Antibody Fv design against an Aeromonas KTSC domain-containing protein

Target, a KTSC domain-containing protein from Aeromonas: MTTENHIEEQGECLCTLAPAGTAGLEGYVEGEKYQYQRMSHDKHGKPYYRMFPSDEWPDYYETCGVSDFNRHFKAVDKESKA

Starting Fv (heavy chain HC, light chain LC, each numbered sequentially): VH: QVQLVQSGAEVKKPGSSVKVSCKASGGDSEIFGNSWVRQAPGQGLEWMGWINEKNGKTNYAQKFQGRVIITADESSNTAYMELNSLKSEDTAVYYCAKMVQTLMYDGDDYHDHFDFIWGQGTMVTVSS VL: DIVLTQTPLSLPVSLGDQASISCRSSQSVLTGKGFTYLHWYLQKPGQSPKLLIYKASNRASGVPDRFSGSGSGTDFTLKISRVEAEDLGVYFCSQWNYSFPETFGAGTKLELK

Predicted starting complex, target first:
Amino acid sequence: MTTENHIEEQGECLCTLAPAGTAGLEGYVEGEKYQYQRMSHDKHGKPYYRMFPSDEWPDYYETCGVSDFNRHFKAVDKESKA
Amino acid sequence: QVQLVQSGAEVKKPGSSVKVSCKASGGDSEIFGNSWVRQAPGQGLEWMGWINEKNGKTNYAQKFQGRVIITADESSNTAYMELNSLKSEDTAVYYCAKMVQTLMYDGDDYHDHFDFIWGQGTMVTVSS
Amino acid sequence: DIVLTQTPLSLPVSLGDQASISCRSSQSVLTGKGFTYLHWYLQKPGQSPKLLIYKASNRASGVPDRFSGSGSGTDFTLKISRVEAEDLGVYFCSQWNYSFPETFGAGTKLELK
Repeated sequence: MTTENHIEEQGECLCTLAPAGTAGLEGYVEGEKYQYQRMSHDKHGKPYYRMFPSDEWPDYYETCGVSDFNRHFKAVDKESKA
Repeated sequence: QVQLVQSGAEVKKPGSSVKVSCKASGGDSEIFGNSWVRQAPGQGLEWMGWINEKNGKTNYAQKFQGRVIITADESSNTAYMELNSLKSEDTAVYYCAKMVQTLMYDGDDYHDHFDFIWGQGTMVTVSS
Repeated sequence: DIVLTQTPLSLPVSLGDQASISCRSSQSVLTGKGFTYLHWYLQKPGQSPKLLIYKASNRASGVPDRFSGSGSGTDFTLKISRVEAEDLGVYFCSQWNYSFPETFGAGTKLELK
């Protein structure tokens, strides 16, 4: 990939299955909503997600892969940012 | 892995100032914030202040408000802590610590690794 | 400010003993989104602190599984199932729930009898 990494999608997601034991996703709560960003690619050319665990520190994020995001979260308002 | 290297030990007179540097090098990690924490001889850890690495905003412990200035220089990957109007009770080891996240690829998916990485410490001795 | 109270302040042990260290906060460290940013560090003599446990119960990279953290809200525990010589030093809990200041427990010195 030669284009710059960018946000493909962003919005609010619902945690549908607590990611207990999934490294990097410790503490996300089933039934709770979080802001997220889907990023276009990393250095391996694959998309990934930024998860925003705190309303109080809005520029802090944690990351996970597409497989982990789909296992634990469901986008519920991905067009509200616009 | 990110490593933090701090500037060398300093001996200062009361009323003077010290500026300690903390350079991050190595690794492929996202840095979110930098705390400055000191430890007087035989004592516990005392938080001095923090800088948000993403927007440059600072927060200082009330005890140090007006005496401490925390800055970061993105071009040199170095954070600084300046403590003014030094007193003998400011004799301590001064630590920088950075909150970092590392995105790790396991061949199938990505996993994030949290760490709070500390520099080696900088001894500052304040004596007449 | 959130005050962290560690007990005991000194914990003499023999190698191979179990050890348990308590950290109690003056108010809940649970965030509005359900996270607990309570961490444990080990500081060996002459060294900087090193992260052992983050978010109450998660071992940092390279930390042996004889270390475990537990607790929620205001009451947290670090356990060592079998103390080894390399485990000796001072243990600190810390908290930061996105409001300043960050605060630290006074430390627990794990030492040989």

All structures and outcomes here were predicted by computation, and none was measured experimentally.

1. HC Tyr105→Trp replaced a ring that lay against target His44 and Lys46 and hydrogen-bonded to the latter. Predicted affinity hardly moved, so the starting design remained the current lead. The tryptophan only grazed Lys46, suggesting that the tyrosine's contacts contributed little.

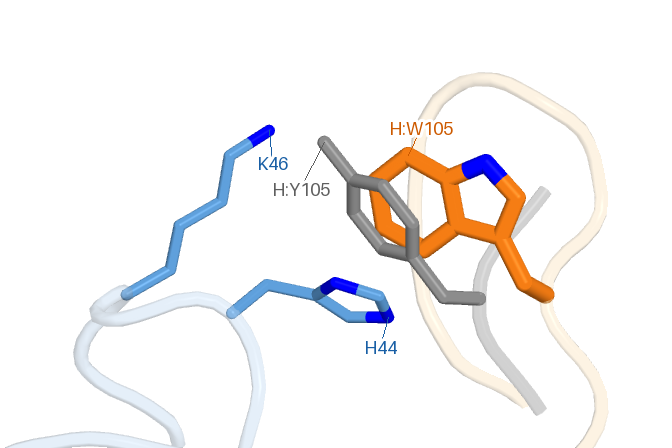
HC Tyr105→Trp beside target His44 and Lys46, with the old side chain gray, the new one orange and target residues blue. Only one of the repeated predictions is pictured each time, with dashes for its possible hydrogen bonds; some don't hold up in repeat predictions, and the text doesn't count them.

2. HC Asp109→Gln was paired with LC Tyr54→Lys. The aspartate had hydrogen-bonded to the backbone of target Val66 and Ser67, and the tyrosine to Glu26. The pair was expected neither to help nor to hurt and was dropped. The lysine formed a salt bridge with Glu26, perhaps offsetting the hydrogen bonds the glutamine gave up.

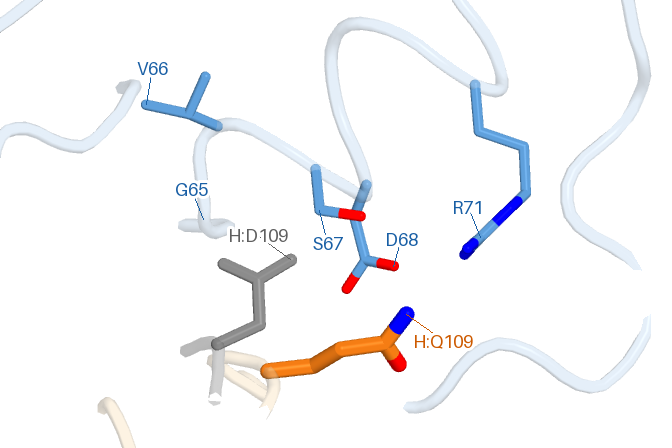
HC Asp109→Gln near target Val66, Ser67, Asp68 and Arg71.

3. LC Trp96→Ile shrank a side chain resting on target Trp57. This design was predicted to bind more tightly and became the current lead. Isoleucine kept the Trp57 contact, while HC Glu30 gained a salt bridge to target Arg50 and hydrogen bonds to Tyr48 and Tyr61. The smaller hydrophobic residue may have let the Fv settle differently.

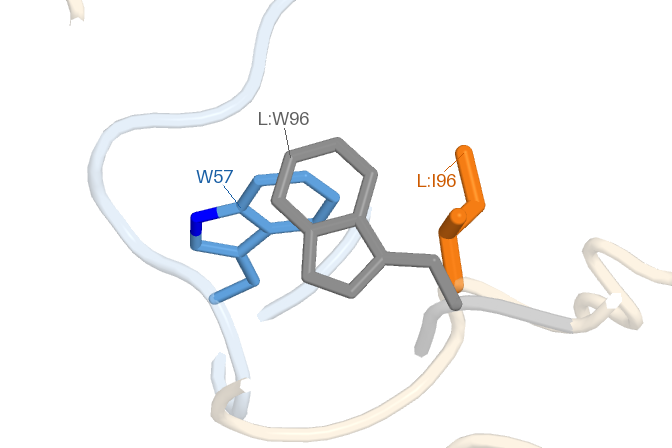
LC Trp96→Ile at target Trp57, with the old binder laid onto the new pose.

4. HC His111→Lys and LC Gly32→Lys replaced a histidine that brushed target Asp68 and a glycine whose backbone hydrogen-bonded to Glu56. Predicted binding was similar, and neither was kept. Neither lysine formed a salt bridge, so placing positive charge near these acids was apparently not enough.

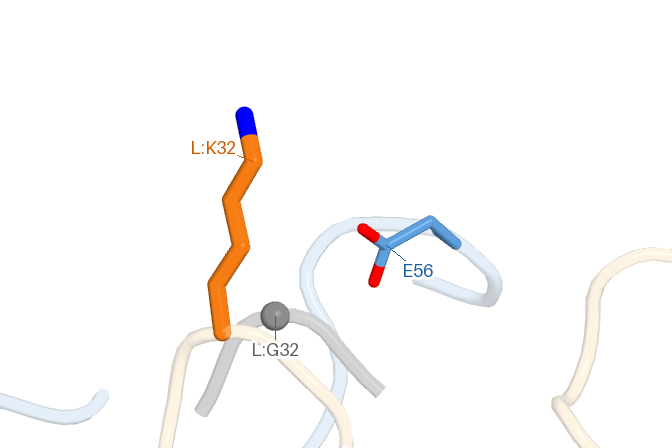
LC Gly32→Lys beside target Glu56.

5. HC Glu30→Asp, HC Phe32→Tyr and LC Phe100→Tyr came together. The glutamate had bonded to target Tyr48, Arg50 and Tyr61, HC Phe32 had lain against Trp57, Asp59 and Tyr60, and LC Phe100 had grazed Trp57. Predicted affinity rose, and all three entered the current lead. The aspartate kept the Arg50 salt bridge, while the new tyrosines made little or no contact. HC Ile31 now met Tyr61, and LC Thr31 and LC Asn97 met Trp57. The gain may have come from this repacking, but no single substitution could be credited.

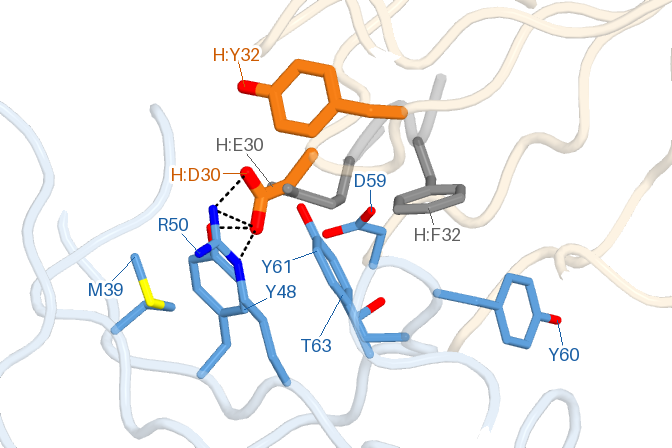
HC Glu30→Asp and HC Phe32→Tyr among target Tyr48, Arg50, Tyr60 and Tyr61.

6. HC Asp112→Glu lengthened an acid close to target Asp68, and HC Phe114→Met replaced a ring that skimmed Gly24 and Tyr60. The pair was expected to reduce affinity and was discarded. Both residues added contacts, the glutamate with Leu25, Cys64 and Gly65 and the methionine with Glu62. However, the glutamate pressed against the like-charged Asp68, and HC Asp30 and HC Ile31 lost contacts with Tyr61, which may have outweighed the additions.

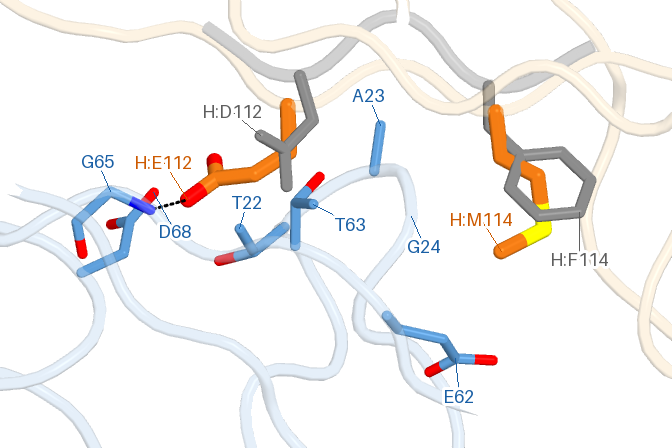
HC Asp112→Glu and HC Phe114→Met near target Gly24, Glu62, Gly65 and Asp68.

7. This design combined HC Gln101→Ser, LC Phe35→Trp and LC Tyr98→Phe. The glutamine had hydrogen-bonded to the backbone of target Thr63, the phenylalanine had sat among Gly27, Tyr28, Tyr34 and Pro53, and the tyrosine had touched Trp57 and Tyr60. Predicted affinity fell sharply, and the current lead stood. Serine, probably too short, made no stable contact. The tryptophan lost Tyr28 and Tyr34, and LC Phe98 lost Tyr60, so any of the three could have contributed.

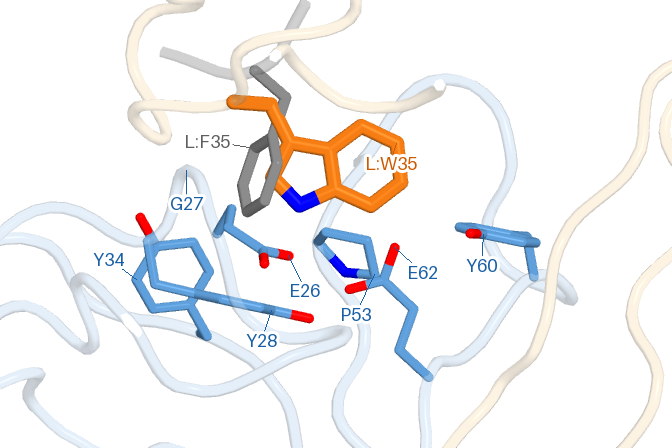
LC Phe35→Trp among target Gly27, Tyr28, Tyr34, Pro53 and Glu62.

8. HC Leu103→Val, LC Lys33→Arg and LC Phe35→Ala were combined. The leucine had touched target Tyr48 and Cys64, the lysine had formed salt bridges with Glu32 and Asp55, and the phenylalanine had occupied the Pro53 patch. The design was predicted to bind far more weakly and was set aside. Valine only brushed Thr63, arginine kept just Asp55, and alanine just Gly27. Lost packing and the missing Glu32 bridge were plausible causes.

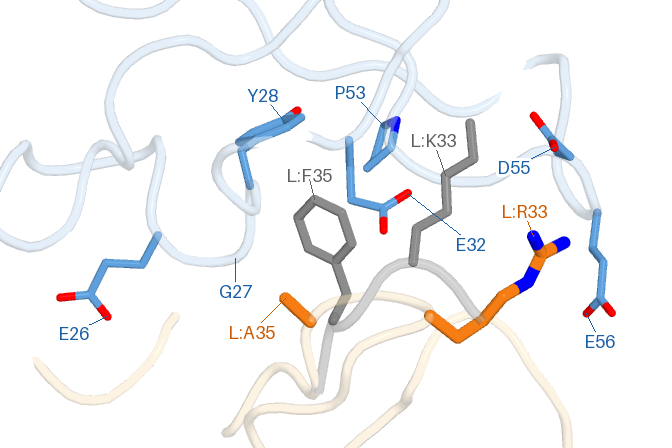
LC Lys33→Arg and LC Phe35→Ala near target Gly27, Glu32, Pro53 and Asp55.

9. HC Ile31→Ser and HC Tyr110→Asp replaced residues lying against target Tyr61 and Lys46, respectively. Together they were expected to enhance affinity, and both joined the current lead. The aspartate had no lasting contact, but the serine's backbone hydrogen-bonded to Tyr61, as did HC Asp30 and HC Lys54. This polar network may explain the gain, though neither substitution was tried alone.

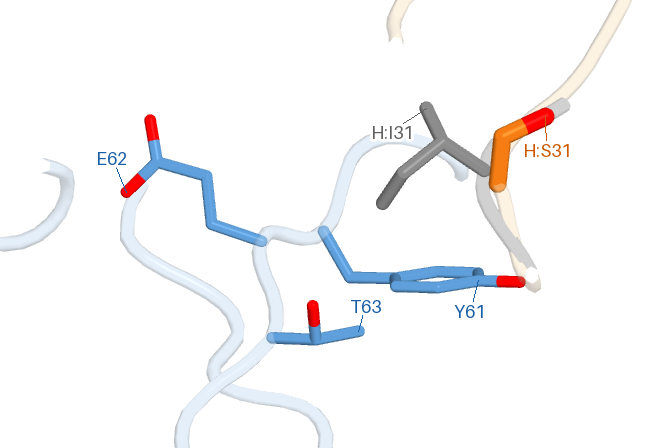
HC Ile31→Ser beside target Tyr61, Glu62 and Thr63.

10. LC Lys55→Glu reversed the charge of a residue that formed a salt bridge with target Glu62 and hydrogen-bonded to the backbone of Glu26. It was expected to hurt greatly and was not kept. The variant could not be placed reliably on the target, leaving its contacts unknown. Repulsion from the two target glutamates was the likely reason.

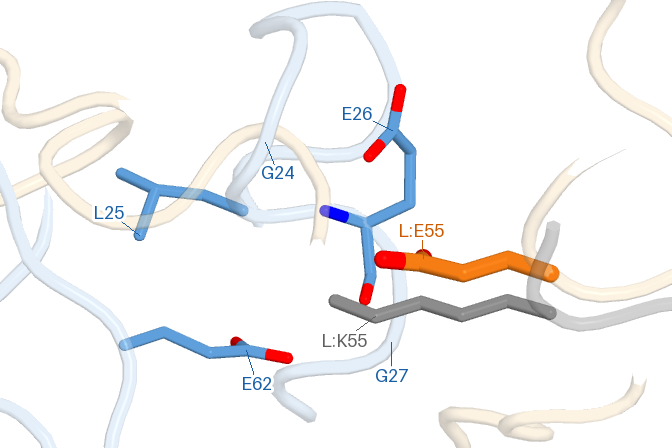
LC Lys55→Glu near target Glu26 and Glu62, with the variant laid onto the earlier design's pose.

11. HC Asp112→Gly removed a side chain that by now had no stable contact, and HC Phe114→Arg replaced a ring resting on target Gly24. Predicted affinity fell, leaving the current lead in place. The glycine made only glancing contacts, while the arginine formed a salt bridge with Glu26 and bonded to the backbone of Gly24 and Thr63. HC Ser31 and HC Tyr32 lost contacts with Tyr61, which possibly cost more than the arginine supplied.

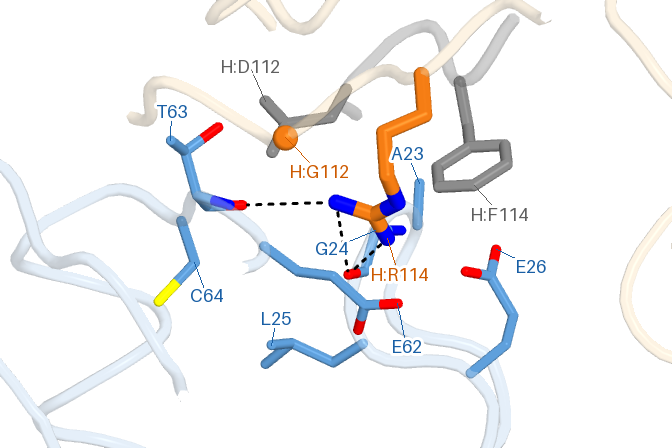
HC Phe114→Arg and HC Asp112→Gly near target Gly24, Glu26, Glu62 and Thr63.

12. HC Lys54→Glu came with HC Asp106→Tyr and HC His111→Trp. The lysine had hydrogen-bonded to target Tyr61 beside the like-charged Arg50, while the aspartate had grazed Ser67, and the histidine Thr22 and Ala23. Expected affinity stayed level, and none was carried forward. The glutamate paired with Arg50 but gave up Tyr61, perhaps an even trade. Neither new aromatic residue found a steady partner.

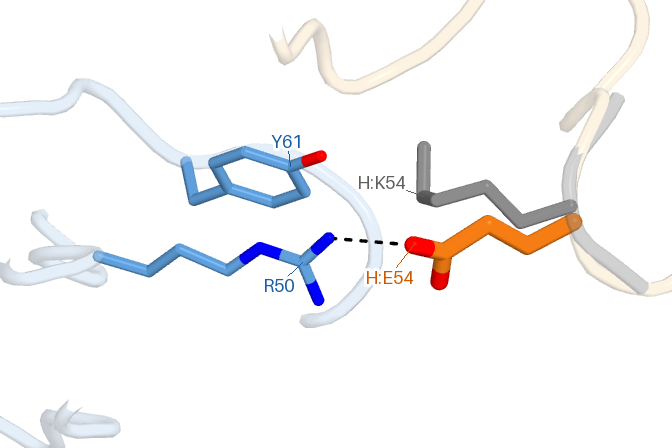
HC Lys54→Glu beside target Arg50 and Tyr61.

13. LC Phe35→Leu and LC Tyr37→Leu replaced neighboring rings. The first had contacted target Gly27, Tyr28, Tyr34 and Pro53, and the second had touched Pro53 and Tyr60 and hydrogen-bonded to Glu62. Tighter binding was predicted, and this became the current lead. LC Leu35 sat against Pro53 and Tyr60, and LC Leu37 against Trp57 and Tyr60, while LC Tyr54 gained a bond to the Gly24 backbone. As a pair, the leucines may have fitted this hydrophobic surface better.

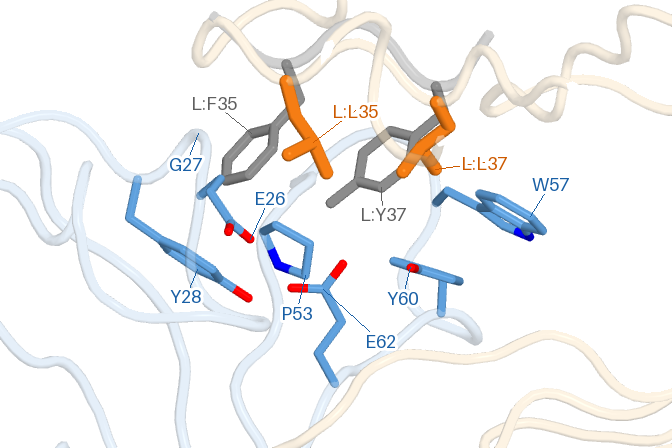
LC Phe35→Leu and LC Tyr37→Leu among target Pro53, Trp57, Tyr60 and Glu62.

14. LC Gly32→Pro and LC Tyr100→Trp changed a glycine that skimmed target Glu56 and a tyrosine that now touched and hydrogen-bonded to Trp57. Predicted affinity was essentially unchanged, so the current lead stayed. Proline rested on Glu56, and tryptophan met Trp57 without the hydrogen bond. Small gains and losses may have cancelled.

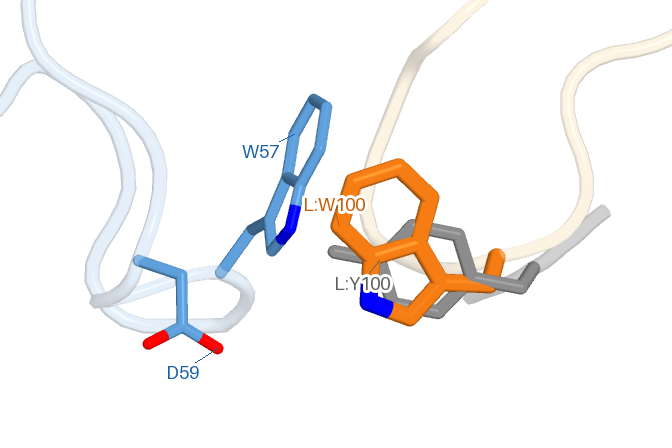
LC Tyr100→Trp beside target Trp57 and Asp59.

15. HC Ser31→Tyr, LC Leu35→Ile and LC Lys55→Arg were made together. The serine's backbone had bonded to target Tyr61, the leucine had touched Pro53 and Tyr60, and the lysine had engaged Gly24, Glu26 and Glu62. The set was expected to reduce affinity markedly and was dropped. Arginine preserved the lysine's polar bonds, but isoleucine exchanged Tyr60 for Tyr28 and Tyr34. The tyrosine scarcely reached Tyr61, and HC Lys54 lost both Arg50 and Tyr61. Disruption around Tyr60 and Tyr61 was a plausible cause.

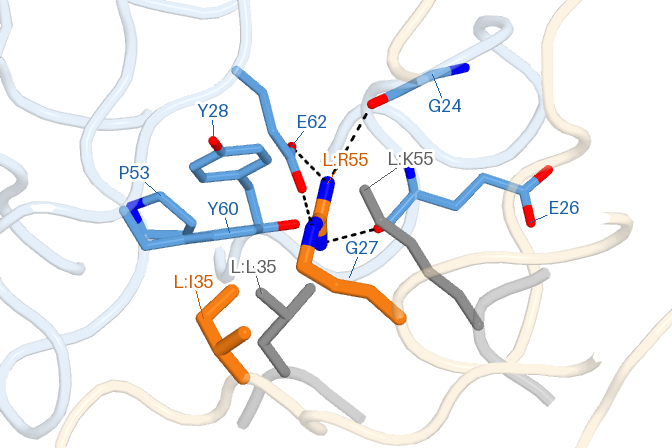
LC Lys55→Arg and LC Leu35→Ile near target Glu26, Tyr28, Pro53, Tyr60 and Glu62.

16. HC Tyr105→Ile and HC His111→Leu replaced a tyrosine contacting target Asp42, His44 and Lys46 and a histidine hydrogen-bonded to Asp68. The design was predicted to bind about as well as the current lead, which was retained. Neither new residue held a contact, suggesting again that these positions mattered little.

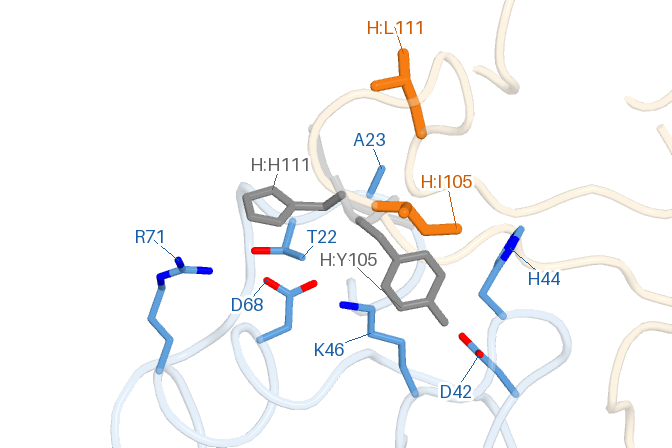
HC Tyr105→Ile and HC His111→Leu near target Asp42, His44, Lys46 and Asp68.

Design 13 was the best overall, with a confidently modelled interface and far tighter predicted binding than the start. It carried HC Glu30→Asp, HC Ile31→Ser, HC Phe32→Tyr, HC Tyr110→Asp, LC Phe35→Leu, LC Tyr37→Leu, LC Trp96→Ile and LC Phe100→Tyr.

Final Fv: VH: QVQLVQSGAEVKKPGSSVKVSCKASGGDSDSYGNSWVRQAPGQGLEWMGWINEKNGKTNYAQKFQGRVIITADESSNTAYMELNSLKSEDTAVYYCAKMVQTLMYDGDDDHDHFDFIWGQGTMVTVSS VL: DIVLTQTPLSLPVSLGDQASISCRSSQSVLTGKGLTLLHWYLQKPGQSPKLLIYKASNRASGVPDRFSGSGSGTDFTLKISRVEAEDLGVYFCSQINYSYPETFGAGTKLELK

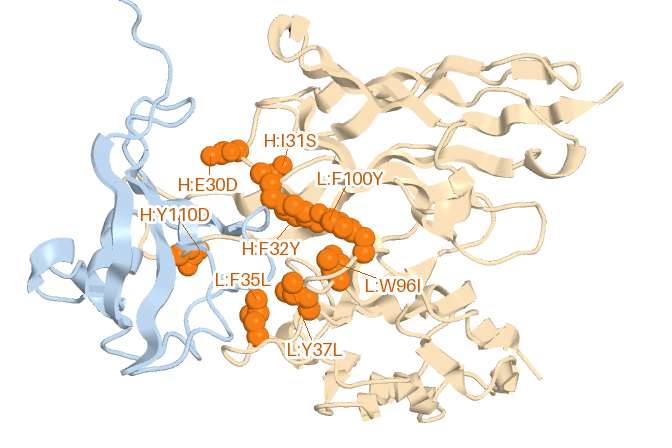
The whole final complex, with the target pale blue, the binder pale orange and side chains that differ from the start as orange spheres.

The predictions favored medium-sized aliphatic side chains against target Pro53, Trp57 and Tyr60: LC Leu35, LC Leu37 and LC Ile96, of which only the last was tested alone. Around target Tyr48, Arg50 and Tyr61, they favored an acid at HC 30 and a small residue at HC 31 within a hydrogen-bond network. The clearest charge preference was for a positive residue at LC 55, facing target Glu26 and Glu62. They also supported keeping LC Lys33 between target Glu32 and Asp55, HC Gln101 at Thr63, and HC Leu103 against Tyr48 and Cys64, although that evidence came from combined substitutions.

The predictions disfavored an acid at LC 55, along with the combinations that put tryptophan, alanine or isoleucine at LC 35 or changed HC 112 and HC 114 together. Extra contacts elsewhere did not appear to repay a loosened hold on target Tyr61, while HC 105 and HC 111 tolerated substitution without predicted benefit.